The surface that this minibinder covered on M.SmaI, a type II methyltransferase from Serratia marcescens, had two parts. One was a spread of loops rich in aromatic and basic side chains. The other was a helix near the C terminus, where a tyrosine and a leucine lay among glutamates and arginines.

Target sequence: MKKHSNNLDLFDQTEECLESNLRSCKIIVGDAREAVQGLDSEIFDCVVTSPPYWGLRDYGNGGQIGAEDNINDYIKDLVDLFRDVRRTLKDDGTLWLNIGDSYTSGGRTWRDKDDKNKGRAMSYRPPTPEGLKPKDLIGVPWRLAFALQNDGWYLRTDIIWNKPNCQPESVRDRPTRSHEYIFLLSKGKKYYYDWESIKEPASDPKMDKKNRRTVWNINTEPYPGSHFAVFPRAMARLCVLAGSRPGGKVLDPFFGSGTTGVVCQELDRECVGIELNEEYASLAKERILRRR

Starting binder, 85 residues long: SGEEERAFARQLAQAKSSEEAERLFEQIAAAQERAIQRLFNSDDDPGSPKNQQLAAKIKALEALAIQAARLYLRKREEERERAEQ

Here is the predicted structure of the unmutated complex.
Amino acid sequence: MKKHSNNLDLFDQTEECLESNLRSCKIIVGDAREAVQGLDSEIFDCVVTSPPYWGLRDYGNGGQIGAEDNINDYIKDLVDLFRDVRRTLKDDGTLWLNIGDSYTSGGRTWRDKDDKNKGRAMSYRPPTPEGLKPKDLIGVPWRLAFALQNDGWYLRTDIIWNKPNCQPESVRDRPTRSHEYIFLLSKGKKYYYDWESIKEPASDPKMDKKNRRTVWNINTEPYPGSHFAVFPRAMARLCVLAGSRPGGKVLDPFFGSGTTGVVCQELDRECVGIELNEEYASLAKERILRRR
Amino acid sequence: SGEEERAFARQLAQAKSSEEAERLFEQIAAAQERAIQRLFNSDDDPGSPKNQQLAAKIKALEALAIQAARLYLRKREEERERAEQ
């Protein structure tokens, strides 16, 4: 049967298999700003996402979010996107926003058109923003959180996600930064939050589990086949459990390799992922398909 | 330098299954995240050798991550074809 079919039949079977196994997950290849505008209003229980870092160069395609010349444009682009995202949320919907911080460089970055490779490498560090000095902590997470609050989101809490294996070696004049933020924002005053599903253990194992606190020390458990535990799945799992109903629908406009989709598959949630990079979108599809 | 990147390249060349390719993708992505964190937490001068080496490492790890994703997709296709026989 299958071998008398050429590439067309393989594509048909792959496409049908992906749709069958991905009935709970749709992956849109494209720019998040355009793709979100095409989504229906009031369909998602929650959004779980991690935007691109500000100041990292895209190796293949300019103009993406994260490539802006200054922080104000980066924040504005994200606020505009998340306004459209807010439209797609149900009235009691939430946004679970993961974002890290960075320091200003010791000086301005320059692009030398005659020295493309070396000059391009130095462009990883955006110029020091107006009002900051070299060596300042930029404050990207709170700049974004306050800008979203000003745009109409309810800023409900900050969450500290302790990142494993973060080890800056040569800093002796300040504490080592070892965490990122997750902000919980809601579309409305009342929002869905399943506190029971994410309770944490009490220190005394004879006591009942207690409400999840705002410092997420996710234990390092071996990922099968990994020497280092990387737990964006553990973080995404807590967000999806708390923010969506069983069978509910989750959006990730910066899908990447599809961790939110893998988690949604495991938890019987529907998912829509948006990813600009076609190869990462293909990887995500196959990872989600394999999980069934 | 460059030893970690060369080790990943050798491992990618030797990987025989989609599971191995996926594991390598995640290891490369984790290594890249650590390098990005070190660069973003650096307040050294932009031209310092350390920051230049980190920037180059991040770029090399991105290329390796893409190679791992392509390898994963090829191995998945091979495994589906074998299973169909």
């Amino acid at each position: 049967m299958k071998k008398h079919s050429n590439n067309l039949d393989l594509f048909d079977q792959t496409e049908e298999c992906l749709e069958s196994n991905l009935r709970s997950c749709k992956i849109i290849v494209g720019d998040a700003r355009e793709a979100v505008q095409g989504l229906d209003s009031e369909i998602f229980d929650c959004v779980v996402t991690s935007p691109p870092y500000w100041g990292l160069r895209d190796y293949g395609n300019g103009g993406q979010i994260g490539a802006e010349d200054n922080i104000n444009d980066y924040i504005k682009d994200l606020v505009d996107l998340f306004r459209d995202v807010r439209r797609t949320l149900k009235d009691d919907g939430t946004l679970w926003l993961n974002i890290g911080d960075s320091y200003t460089s010791g000086g301005r970055t320059w692009r030398d058109k005659d020295d493309k490779n070396k000059g391009r490498a130095m462009s990883y560090r955006p110029p020091t923003p107006e009002g900051l000095k070299p060596k300042d902590l930029i404050g990207v997470p709170w700049r974004l959180a306050f800008a979203l609050q000003n745009d109409g989101w309810y800023l409900r809490t900050d969450i500290i996600w302790n990142k494993p294996n973060c080890q800056p070696e040569s800093v002796r004049d300040r504490p080592t930064r070892s965490h990122e933020y997750i902000f919980l924002l809601s579309k409305g005053k009342k929002y869905y939050y399943d506190w029971e599903s994410i309770k944490e253990p009490a220190s005394d194992p004879k006591m009942d589990k207690k409400n999840r606190r705002t410092v997420w020390n996710i234990n390092t458990e071996p990922y099968p086949g990994s020497h280092f535990a990387v737990f964006p799945r553990a973080m995404a799992r807590l967000c999806v459990l708390a923010g969506s109903r069983p069978g509910g629908k989750v959006l990730d406009p910066f899908f990447g390799s599809g961790t939110t989709g893998v988690v949604c598959q495991e938890l019987d949630r529907e998912c829509v992922g948006i990813e600009l990079n076609e190869e990462y979108a293909s990887l995500a599809k196959e990872r989600i398909l394999r999980r069934r | 330098s460059g030893e970690e990147e060369r080790a990943f390249a050798r491992q990618l060349a030797q990987a025989k299954s989609s599971e191995e390719a996926e594991r390598l993708f995640e290891q490369i992505a984790a290594a890249q995240e650590r390098a990005i964190q070190r660069l973003f937490n650096s307040d050294d001068d932009p031209g310092s050798p350390k920051n230049q080496q980190l920037a180059a490492k991040i770029k090399a790890l991105e290329a390796l991550a893409i190679q791992a994703a392509r390898l994963y997709l090829r191995k998945r296709e091979e495994e589906r074809e074998r299973a169909e026989q």

All structures and changes in binding described here came from computer prediction, and none was measured at the bench. At the outset, the binder's second helix ran from the target's helix across its loops, while the third helix lay largely against the target's helix. Each trial made one or two replacements in the parent, meaning the best design up to that point.

The first trial put leucine in place of Arg34 in the binder's second helix and tryptophan in place of Gly47 in the following loop, and predicted binding was far weaker. Arg34 had only grazed target Asn165 and Phe228, and Gly47 had no consistent partner. The variant could not be placed reliably on the target, which such sparse contacts did not explain. The loop may have needed glycine's flexibility, but the two replacements were not tested separately.

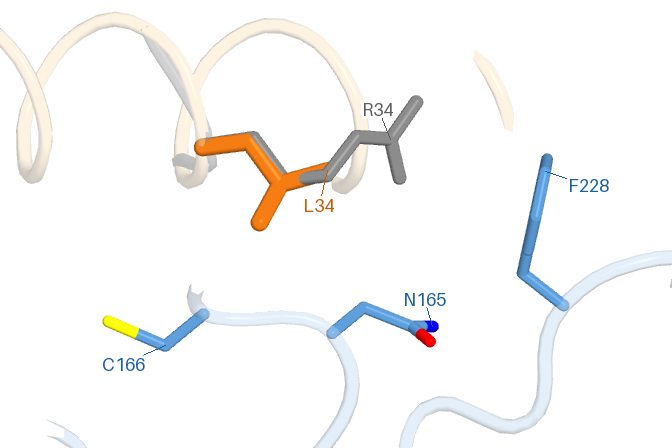
Leucine in place of binder Arg34, overlaid on the parent's pose near target Asn165 and Phe228, with the old side chain gray, the new one orange and target residues blue. Throughout, dashed lines are the polar contacts of just the one model drawn; a bond that most other predictions lack is treated as absent in the text.

With glutamine in place of Asn41, at the end of the binder's second helix, predicted binding was essentially unchanged. Both amides rested against target Arg177 and made a backbone hydrogen bond with target Arg174. The longer glutamine also reached target Glu169, and binder Asp43 gained contact with target Tyr103. These additions brought no evident benefit, and the parent kept its asparagine.

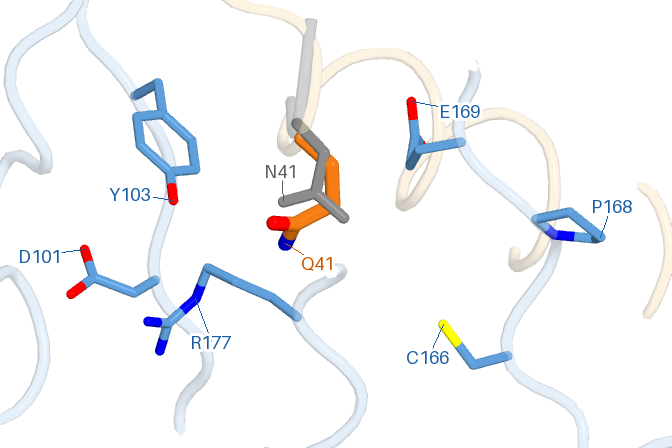
Glutamine in place of binder Asn41, with target Tyr103, Glu169 and Arg177.

Methionine in place of Glu62, in the binder's third helix, ranked worse. The glutamate had formed a hydrogen bond with target Tyr280, whereas methionine only brushed that ring and target Ser226. The binder shifted: its Phe25 left target Ser257 and Tyr280 for Tyr223 and Pro224, its Ile66 settled against target Glu279, and its Glu22 lost a salt bridge to target Arg287. A carboxylate accepts a hydrogen bond from tyrosine much better than a thioether does, so Glu62 probably helped hold the binder in register.

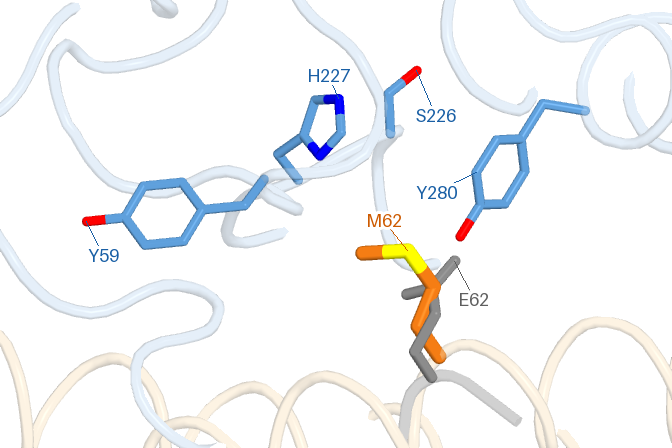
Methionine in place of binder Glu62, near target Ser226, His227 and Tyr280.

The next trial combined tyrosine in place of Pro46 with methionine in place of Tyr72, and predicted binding was greatly reduced. In the binder's loop, Pro46 had lain against target Gly106. In its third helix, Tyr72 had covered target Leu283 and Glu286 and hydrogen-bonded to the latter's backbone. No dependable arrangement emerged for the variant. Losing either proline's rigidity or tyrosine's ring and hydroxyl could have been responsible.

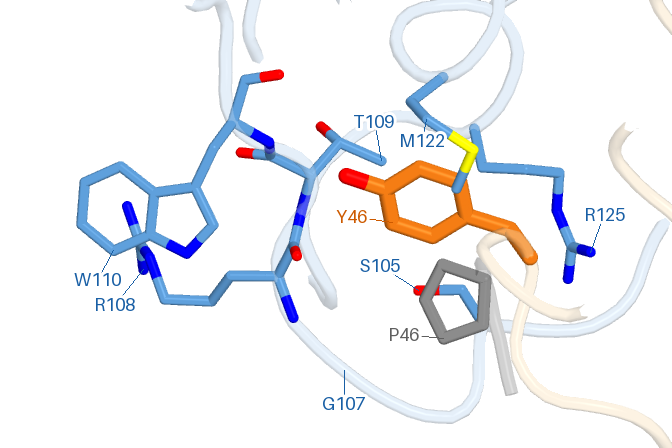
Tyrosine in place of binder Pro46, overlaid on the parent's pose beside target Ser105, Trp110 and Arg125.

Glutamine in place of Lys59, in the binder's third helix, was far inferior by the score. The lysine had leaned on target Tyr59, and without it the binder's position became uncertain. Lysine can offer an aromatic ring both a long hydrocarbon stem and a positive charge, and the shorter, neutral glutamine may have been a poor substitute on either count.

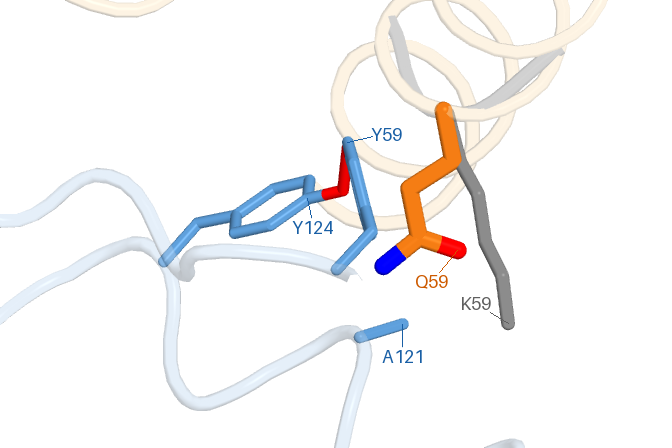
Glutamine in place of binder Lys59, overlaid on the parent's pose with target Tyr59, Ala121 and Tyr124.

Leucine in place of Phe40, late in the binder's second helix, made predicted binding stronger. Like phenylalanine, it nestled against target Tyr53, Leu56 and Ser102 and kept the hydrogen bond between its own backbone and that of target Tyr103. Elsewhere, binder Lys50 lost a hydrogen bond to target Ser170. The contacts alone did not account for the gain, although a smaller hydrophobic group may have fitted these loops more comfortably. Leu40 was carried forward in the new parent.

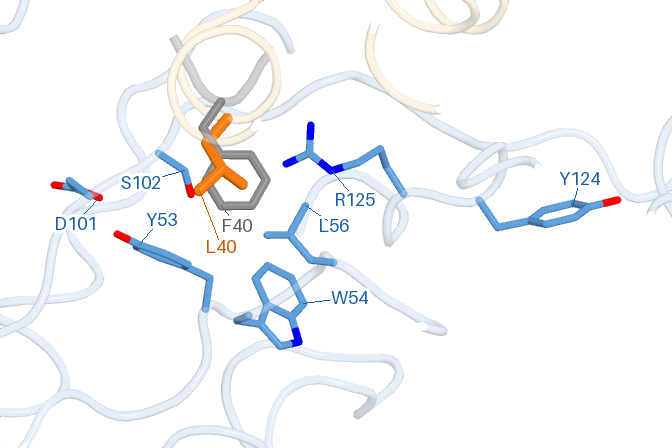
Leucine in place of binder Phe40, among target Tyr53, Leu56 and Ser102.

Glutamine in place of Ser18, together with histidine in place of Arg76, ranked far worse. In this parent, Ser18 of the second helix had no stable contact, and glutamine merely skimmed target Arg290. Arg76 of the third helix had lain against target Arg290, despite their like charges, and formed a salt bridge with target Glu286. Histidine offered Glu286 a hydrogen bond instead, the binder moved, and its Arg80 also lost a salt bridge to Glu286. The loss of charge pairing was a plausible cause, though neither replacement was isolated.

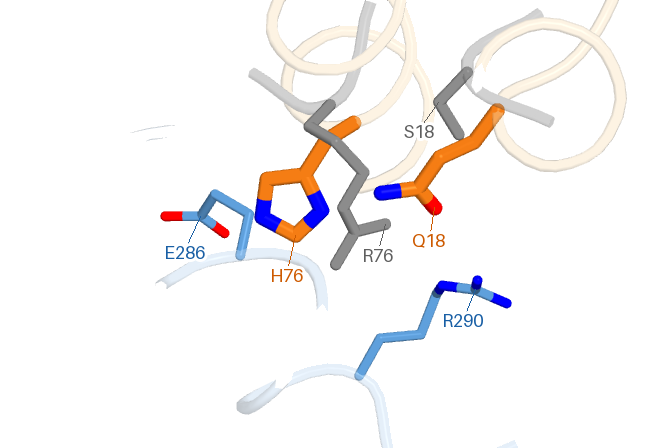
Histidine in place of binder Arg76 and glutamine in place of binder Ser18, with target Glu286 and Arg290.

With tyrosine in place of Ile66, in the binder's third helix, predicted binding was much weaker. Isoleucine had made only glancing contact with target Glu279 and Tyr280, and the variant had no trustworthy placement. A light contact need not mean spare room, and the long, rigid ring may have crowded the target's helix.

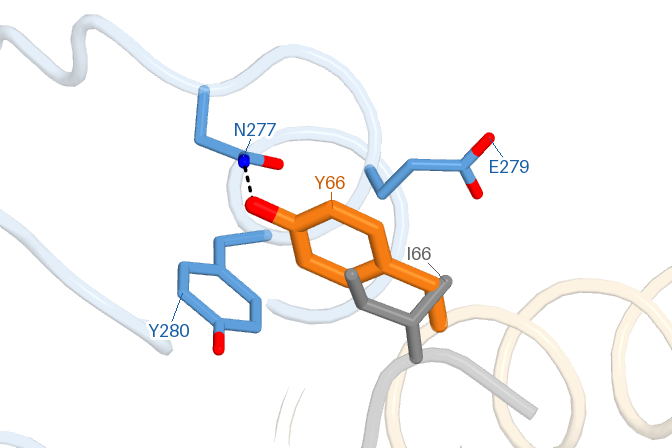
Tyrosine in place of binder Ile66, near target Asn277, Glu279 and Tyr280.

One turn along the same binder helix, histidine in place of Arg70 sharply reduced predicted binding. Arginine had stretched along target Glu279 and formed a salt bridge with it. Histidine instead met target Leu283, with the binder docked in a different way. Being shorter and mostly uncharged, it probably could not supply the pairing that had helped orient the helix.

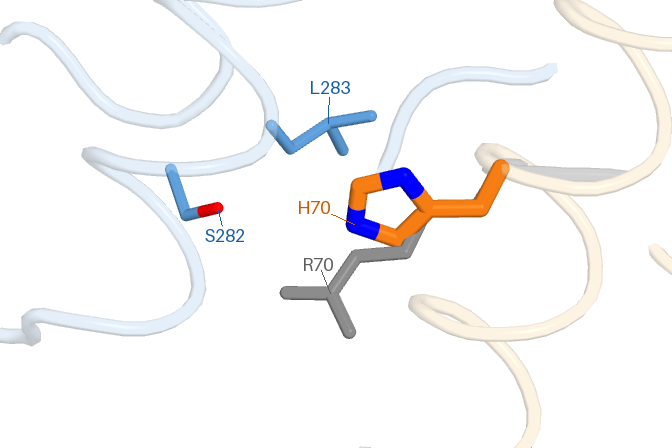
Histidine in place of binder Arg70, with the parent overlaid on the variant's pose beside target Ser282 and Leu283.

Aspartate in place of Glu19 and aspartate in place of Glu26, both in the binder's second helix, together improved predicted binding. Glu19 had lacked a regular partner, but Asp19 formed a salt bridge with target Arg290. Asp26 preserved the bridge to target Arg287, and binder Arg76 gained packing against target Glu286. The shorter acids apparently suited this basic patch, although the credit could not be divided between them. Both joined Leu40 in the parent.

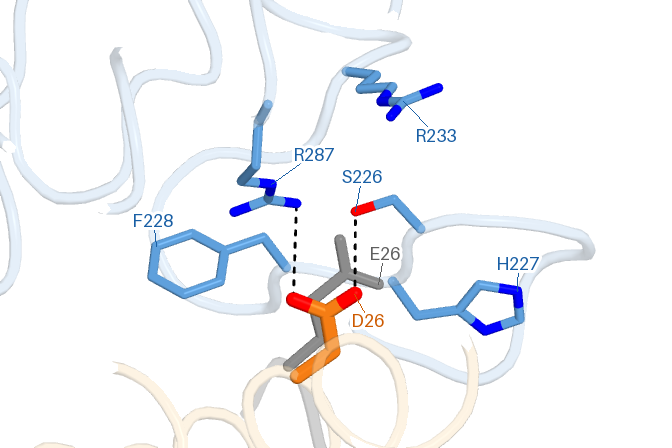
Aspartate in place of binder Glu26, with target His227, Phe228 and Arg287.

A variant with tyrosine in place of Glu22 and methionine in place of Ala55 was far inferior by the score. Glu22, in the binder's second helix, had paired with target Arg287 and Arg290, while tyrosine lay against target Leu283 and Arg287 with no charge to offer. Ala55, in the third helix, had touched target Tyr124, while methionine found no lasting contact. The binder shifted, its Asp26 lost the bridge to Arg287, and its Glu33 and Gln37 lost hydrogen bonds to target Tyr53. Lost charge, added bulk or both may have displaced it.

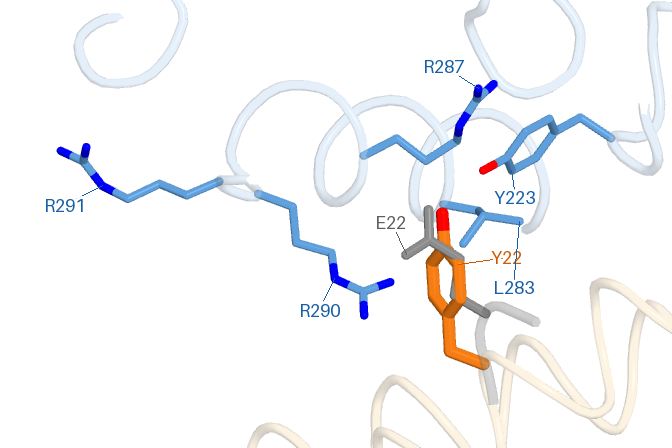
Tyrosine in place of binder Glu22, near target Leu283, Arg287 and Arg290.

Isoleucine in place of Ala69, in the binder's third helix, ranked better. Alanine had reached only target Leu283, whereas isoleucine also met target Glu279 and Tyr280. Binder Asn41 gained a hydrogen bond to target Arg177, and binder Tyr72 lost contact with target Arg287. The branched hydrocarbon probably filled space that a methyl group had left open against the target's helix. Ile69 was kept in the parent.

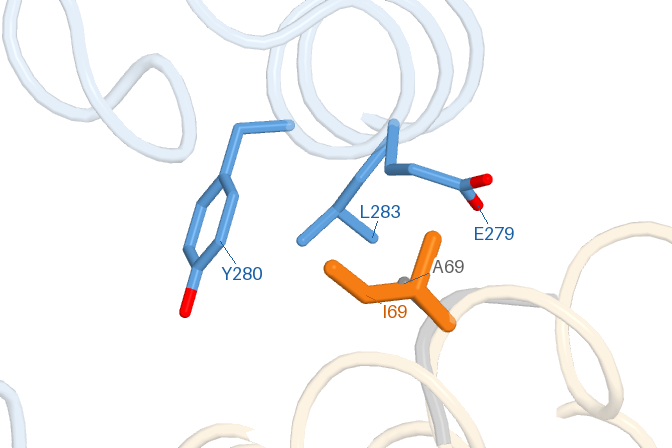
Isoleucine in place of binder Ala69, with target Glu279, Tyr280 and Leu283.

Methionine in place of binder Glu62 was then tried on this newer parent, and predicted binding was far weaker. Glutamate had both touched target Tyr280 and hydrogen-bonded to it, and the variant could not be positioned with any certainty. A loss in two different parents strengthened the inference that this polar contact mattered.

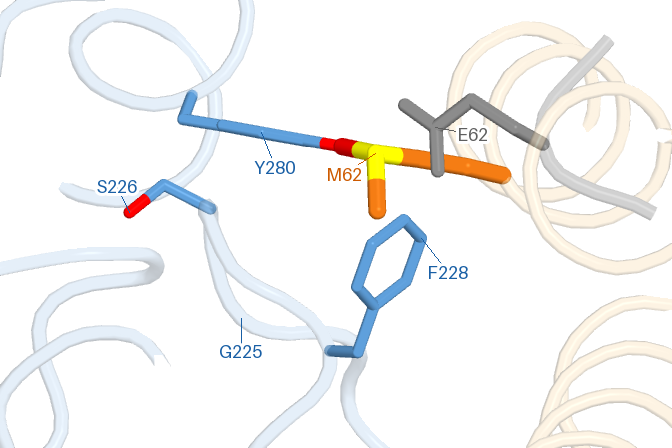
Methionine in place of binder Glu62, beside target Ser226, Phe228 and Tyr280.

Glutamine in place of Glu33, midway along the binder's second helix, ranked about level with the parent. Both side chains hydrogen-bonded to target Tyr53 and rested on target Val230. The amide removed a negative charge near target Glu180, but binder Asn41 lost its hydrogen bond to target Arg177. These effects may have cancelled, or each may have been small. Glu33 stayed.

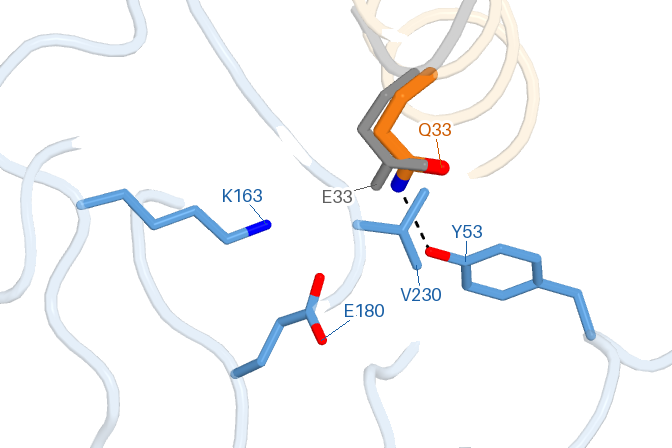
Glutamine in place of binder Glu33, with target Tyr53, Glu180 and Val230.

The best design overall thus differed from the start by Asp19, Asp26, Leu40 and Ile69. It ranked far better than the starting binder, and its interface was predicted with confidence.

Final sequence: SGEEERAFARQLAQAKSSDEAERLFDQIAAAQERAIQRLLNSDDDPGSPKNQQLAAKIKALEALAIQAIRLYLRKREEERERAEQ

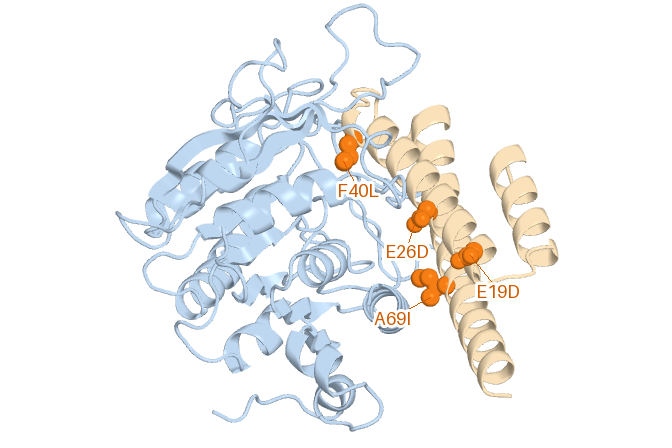
The whole final complex, with the target pale blue, the binder pale orange and the side chains that differ from the start as orange spheres.

Taken together, the predictions favored a binder that met the target's helix with a hydrophobic center and a charged rim. Binder Phe25, Ile66, Ile69 and Tyr72 covered the patch around target Tyr280 and Leu283. Acids at binder positions 19, 22 and 26 faced target Arg287 and Arg290, with aspartates preferred as a pair at 19 and 26. Binder arginines at 70, 76 and 80 answered target Glu279 and Glu286, and binder Glu62 gave target Tyr280 a hydrogen-bond partner.

Across the target's loops, the favored design placed the aliphatic Ile36 and Leu40 against target Tyr53, and Asp43 against target Lys135 and Arg174. Binder position 33 accepted glutamate or glutamine, and position 41 either amide. The predictions argued against tyrosine at binder position 66, methionine at 62, glutamine at 59 and histidine at 70. Less directly, since those replacements came in pairs, they also discouraged bulky aromatics in the binder's loop and giving up the charges at its positions 22 and 76.